Mutations in a minibinder against a bacterial helix-hairpin-helix protein

The target is the helix-hairpin-helix DNA-binding motif class 1 domain-containing protein from Bacteria division TA06.

Target sequence: MVGVRQGRGAAGSIRPAETSNEVEEGECVDINEASEGQLEKLPGIGPVIASRIIAYRDEVGPFSSPDDLLRIRGIGPETLGRIRPHVRCGAREGIE

Starting binder: MSERLRRELTREIYAEARYIVYNMPAEELPPEGASDSAVRRRFAVDIYRMLMAIDSMLTEREYVEFAGIIIDAFIREYRRRMAQ

Every structure and effect described here comes from computational prediction, and none has been measured.

The first trial makes L51I in the binder's second helix, where the leucine only grazes the target's L70. The calculations indicate that this disfavors complex formation, so the starting design stays. Isoleucine grazes L70 in the same way, leaving the loss unexplained by contacts, though its branch near the backbone may suit the helix less well.

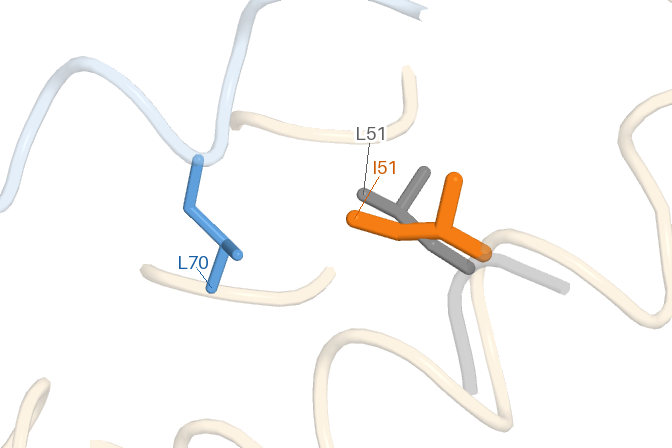
L51I beside the target's L70, with the old side chain gray, the new one orange and target residues blue. Throughout, dashed lines are the polar contacts of just the one model drawn; the text goes by what most predictions agree on, which may be fewer bonds.

Next come L58V and A67E together. The backbone of L58, in the loop after the second helix, hydrogen-bonds to the target's R73, while A67, in the third helix, rests against the target's R71. Predicted binding is much weaker, and the pair is dropped. The model cannot place this variant reliably. Glutamate might complement an arginine in charge yet be too large here, but the valine could equally be responsible.

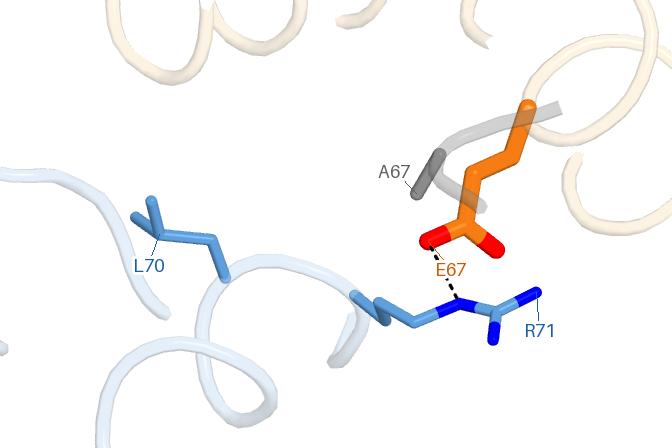
A67E with the target's L70 and R71.

E60R changes a binder loop glutamate that forms salt bridges with the target's R52 and R73. This variant is predicted to bind far less tightly and is set aside. No dependable arrangement of the complex emerges. The likely cause is charge reversal, which puts a positive side chain between two target arginines.

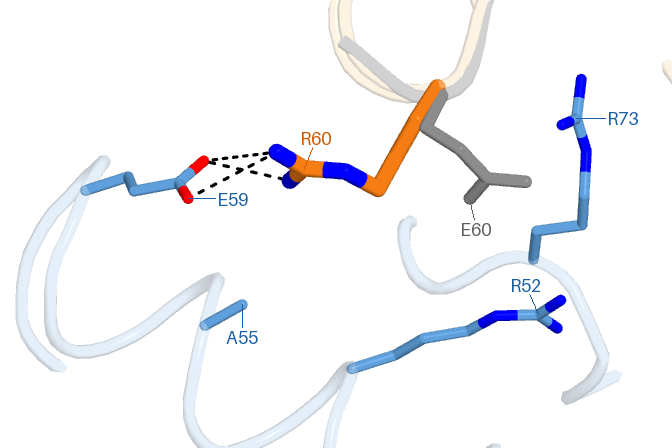
E60R with the target's R52, A55, E59 and R73.

The following trial combines E60R with R40A, removing a second-helix arginine that lies against the target's D67 and pairs with its D68. Computed affinity falls sharply relative to the starting design, which is retained. The binding mode is again uncertain. Since E60R does this much alone, we learn little about alanine at 40.

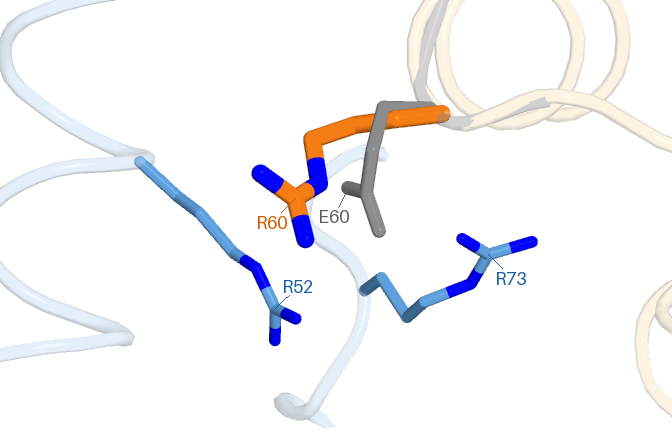
E60R with the target's R52 and R73, the variant superimposed on the earlier design's pose.

R41K alters the neighboring binder arginine, which forms a salt bridge with the target's D67 and leans against its like-charged R84. The modelled binder holds the target more loosely, so lysine is not kept. It loses the bridge and the packing but stays near R84, apparently keeping the repulsion without the compensation.

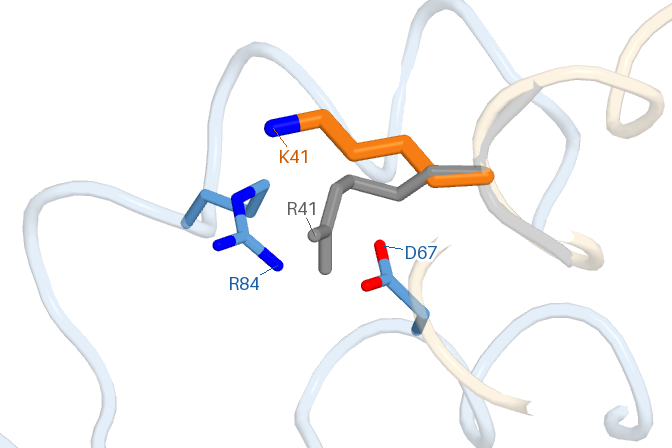
R41K with the target's D67 and R84, the old binder superimposed on the new pose.

R41Q removes that same charge, and comes with Y63F in the third helix, where the tyrosine lies across the target's R71, I72 and R73. The calculations strongly disfavor this complex, and neither mutation is kept. Without a trustworthy structure, I cannot separate the loss of the arginine from that of the tyrosine hydroxyl.

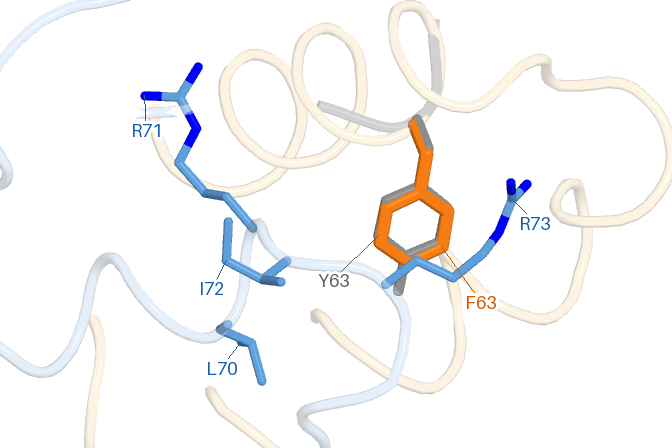
Y63F with the target's L70, R71, I72 and R73.

L51A and D55L both fall in the second helix. L51 brushes the target's L70, and D55 holds the target's R73 through a salt bridge and a hydrogen bond involving the backbone. The predicted association is far weaker, and the starting design stands. The model finds no convincing placement. Leucine cannot offset the charge of R73, a plausible cause, although shrinking L51 may contribute.

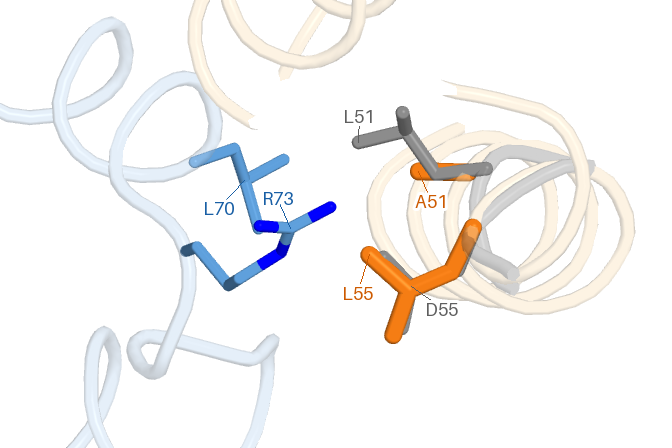
D55L and L51A with the target's L70 and R73, the variant superimposed on the earlier design's pose.

I71F enlarges a third-helix residue of the binder that only just reaches the target's R71. The variant is predicted to bind much more tightly and becomes the best design so far. The phenylalanine ring lies against the target's D68, L70 and R71, so the gain probably comes from covering surface that isoleucine left open.

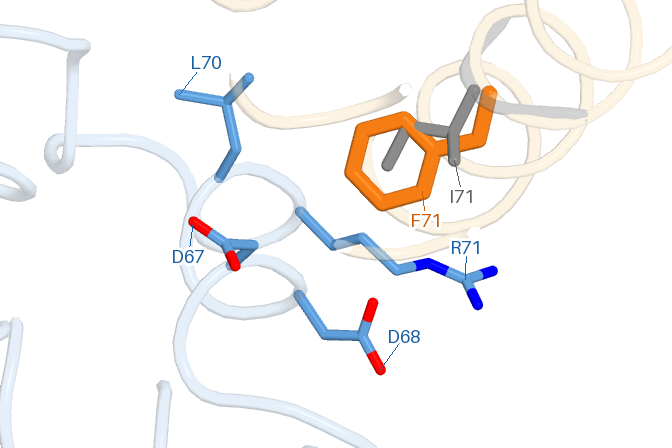
I71F with the target's D67, D68, L70 and R71.

On that background come R40L and V64P. R40 pairs with the target's D68, while V64, early in the third helix, touches the target's Y56 and has a backbone hydrogen bond with its R71. Computed affinity increases, and both mutations are carried forward. Leucine only skims the target's D67 and D68, proline sits against its Y56 and R71, and the binder's E60 loses its packing against R73. Proline may steady the start of the helix, but neither mutation is tested alone.

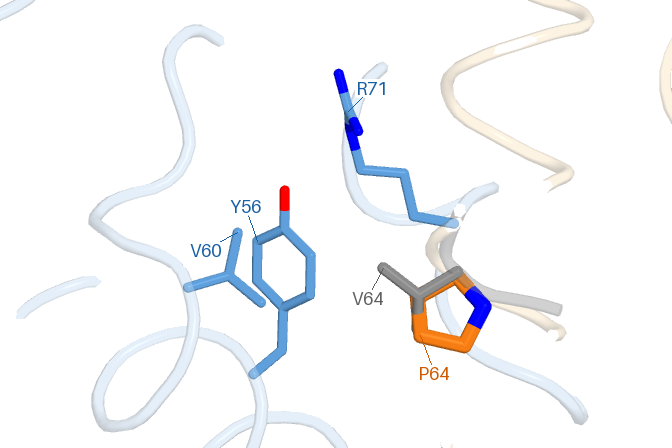
V64P with the target's Y56, V60 and R71.

R41Y is then paired with E60S. In this design R41 lies against the target's R84, and E60 still bridges its R52 and R73. The modelled binding is looser than for the best design so far, and both are discarded. Tyrosine reaches the target's D67, L80 and R84, but serine scarcely meets R73. The lost salt bridges may outweigh whatever the ring adds.

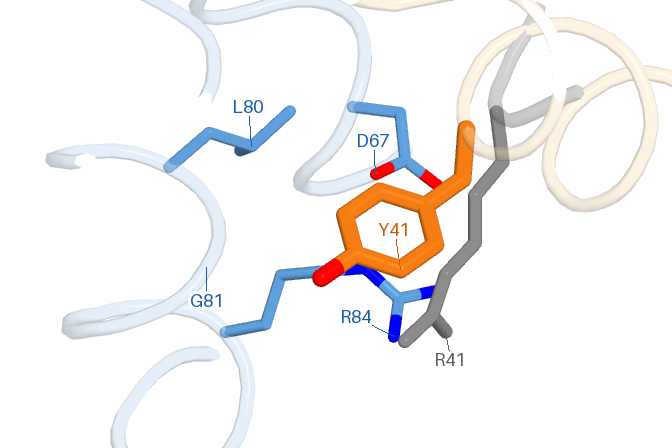
R41Y with the target's D67, L80, G81 and R84.

V45A trims a second-helix valine that rests on the target's P77. The calculations find this roughly neutral for complex formation, and valine is retained. Alanine makes only marginal contact with P77, which suggests that the valine's extra bulk contributes little.

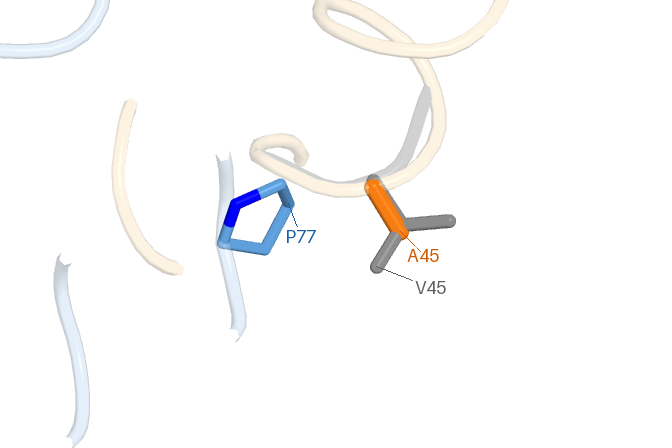
V45A with the target's P77.

L58M and R61L follow. L58 supplies its backbone hydrogen bond to the target's R73, and R61, in the third helix, makes glancing contact with the target's E59. Predicted binding is much weaker, so the pair is rejected. The variant has no well-defined position on the target. Methionine keeps the same backbone and R61 touched little, so the earlier contacts offer no clear explanation.

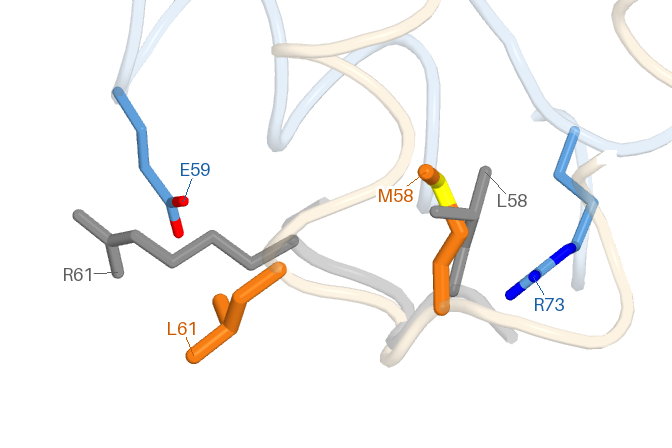
L58M and R61L with the target's E59 and R73, the variant superimposed on the earlier design's pose.

L40M comes with F71I, a return to the original isoleucine. L40 skims the target's D67 and D68, and F71 covers its D68, L70 and R71. This variant is predicted to bind more tightly and becomes the best design so far. Methionine settles against the target's D67, as does the binder's R41. I71 touches only the target's R71, a contact that P64 loses. Better packing around D67 may offset the missing ring, but the two effects are not separated, and phenylalanine's earlier benefit may depend on its background.

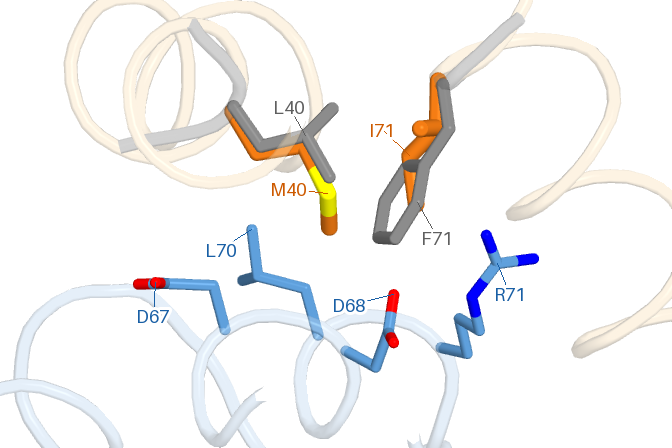
F71I and L40M with the target's D67, D68, L70 and R71.

M40R and D55N replace the methionine against the target's D67 and the aspartate paired with its R73. Computed affinity decreases steeply, and neither is kept. Arginine regains the salt bridge to the target's D68, while asparagine hydrogen-bonds to R73 without pairing charges. The binder's S37 and R41 also lose their packing against D67, and its I71 leaves the target's R71. Either the missing negative charge or this wider loosening could account for the drop.

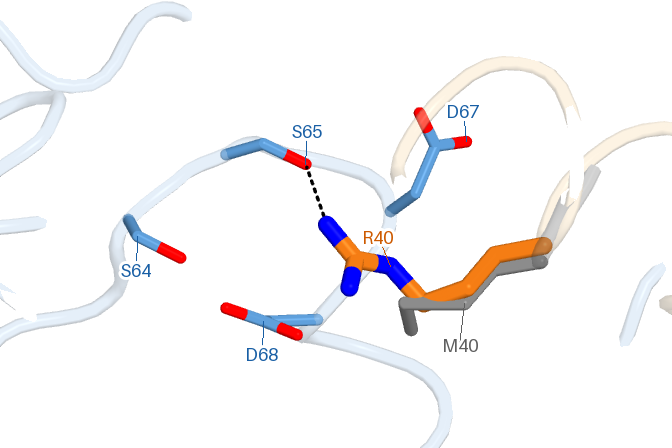
M40R with the target's S64, S65, D67 and D68.

D55Y and L58T change two binder residues that hydrogen-bond to the target's R73, D55 also forming a salt bridge. The modelled binding is far looser, and the design stays as it was. No reliable structure results. A bulky, uncharged tyrosine seems a poor substitute for the aspartate, though threonine could also disturb the loop.

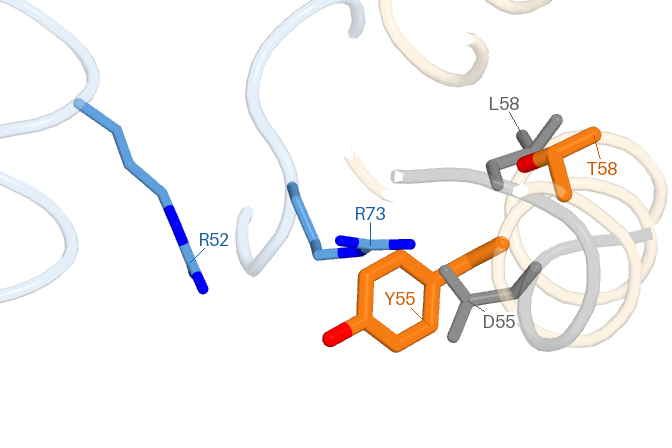
D55Y and L58T with the target's R52 and R73, the variant superimposed on the earlier design's pose.

S37R replaces a second-helix serine that touches the target's D67, while E60F replaces the glutamate bridging its R52 and R73. The calculations indicate that complex formation is strongly disfavored, so both are dropped. R37 hydrogen-bonds to the backbone of the target's S64 and touches S65, and F60 lies against R52. The binder's Y48 gains contact with the target's L70, and its R61 pairs with the target's E59. These additions apparently cannot replace the glutamate's salt bridges, although R37 may carry its own cost.

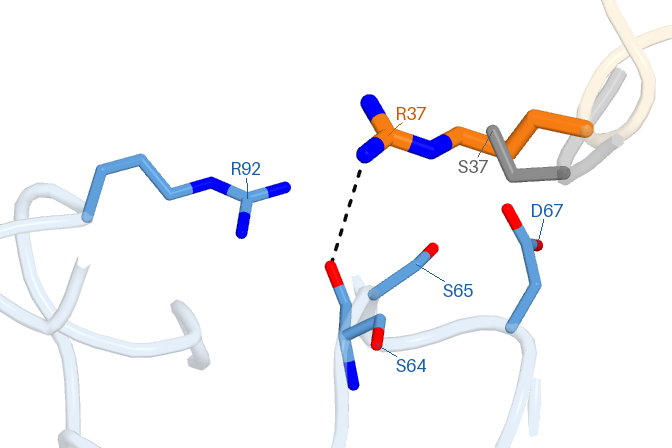
S37R with the target's S64, S65, D67 and R92.

A44V enlarges a second-helix alanine against the target's P77, and Y63N shortens the tyrosine spanning its R71, I72 and R73. Predicted binding is much weaker, and the pair is not adopted. Valine reaches the target's L70 as well as P77, but asparagine touches only R73, and the binder's D55 and L58 lose their backbone hydrogen bonds to that arginine. The tyrosine may help hold this target loop in register, or the larger valine may shift the binder.

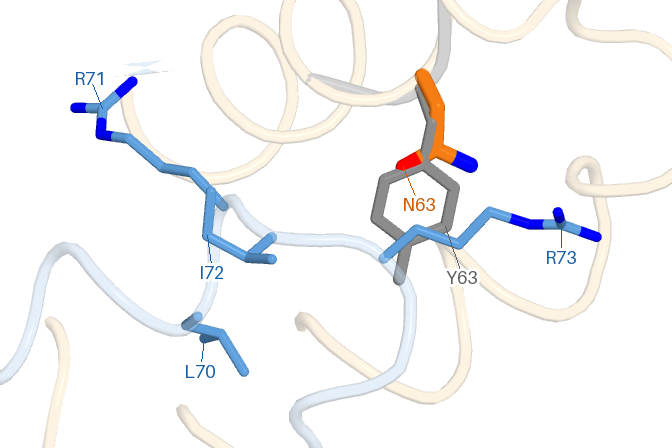
Y63N with the target's L70, R71, I72 and R73.

S37Y and A67S alter small binder residues that touch the target's D67 and R71, respectively. The variant is predicted to bind about as tightly as the best design so far, which is retained. Tyrosine lies along the target's S65, D67 and D68 and hydrogen-bonds to D68, while serine keeps the R71 contact and adds a hydrogen bond to its backbone. However, the binder's R41 loses its packing against the target's R84, and Y63 its packing against R71, so gains and losses may cancel.

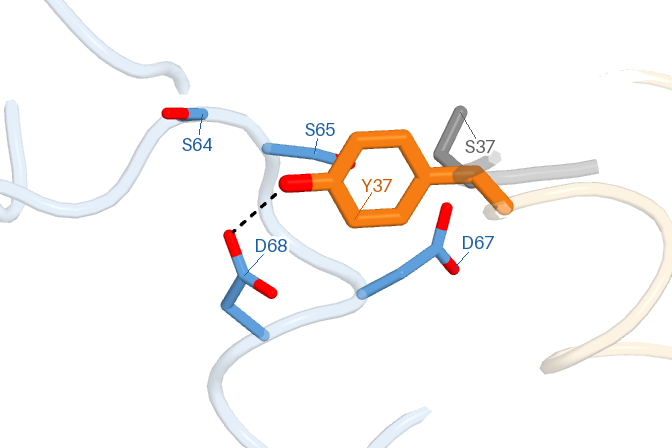
S37Y with the target's S64, S65, D67 and D68.

The best design overall is the one produced by L40M and F71I. It differs from the start only by R40M and V64P, has a confidently modelled interface, and is predicted to bind much more tightly.

Final binder: MSERLRRELTREIYAEARYIVYNMPAEELPPEGASDSAVMRRFAVDIYRMLMAIDSMLTEREYPEFAGIIIDAFIREYRRRMAQ

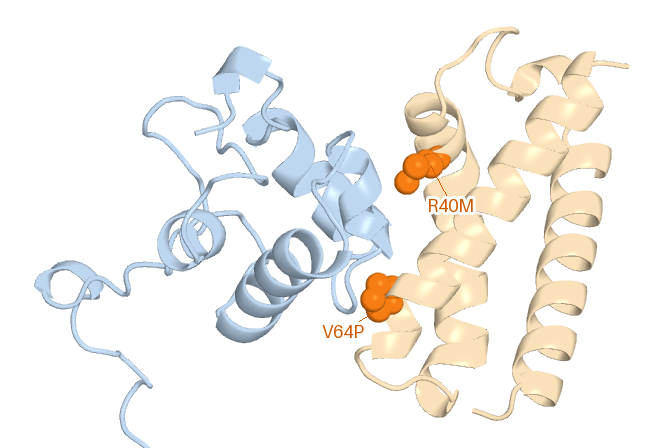
The whole final complex, with the target pale blue, the binder pale orange and side chains that differ from the start as orange spheres.

The predictions favor a binder that meets the target's R52 and R73 with negative charge, from E60 and D55, supported by the backbone of L58. Every variant altering one of these three fares worse, although only the charge reversal at 60 is tested alone. They also favor keeping the binder's tyrosine at 63 across the target's R71 to R73, and arginine rather than lysine at 41, where it can pair with the target's D67.

Around that core, the favored combination is methionine at binder position 40, against the target's D67, and proline at 64, against its Y56. The binder's A44, V45 and Y48 cover the target's P77, with room to shrink V45. Position 71 takes phenylalanine or isoleucine depending on the background, and tyrosine at 37 is tolerated together with serine at 67. Leucine is preferred to isoleucine at 51, and a small residue at 67 is the cautious choice. Above all, the predictions argue against putting positive charge at 60 or trading the acidic partners of the target's R73 for extra packing.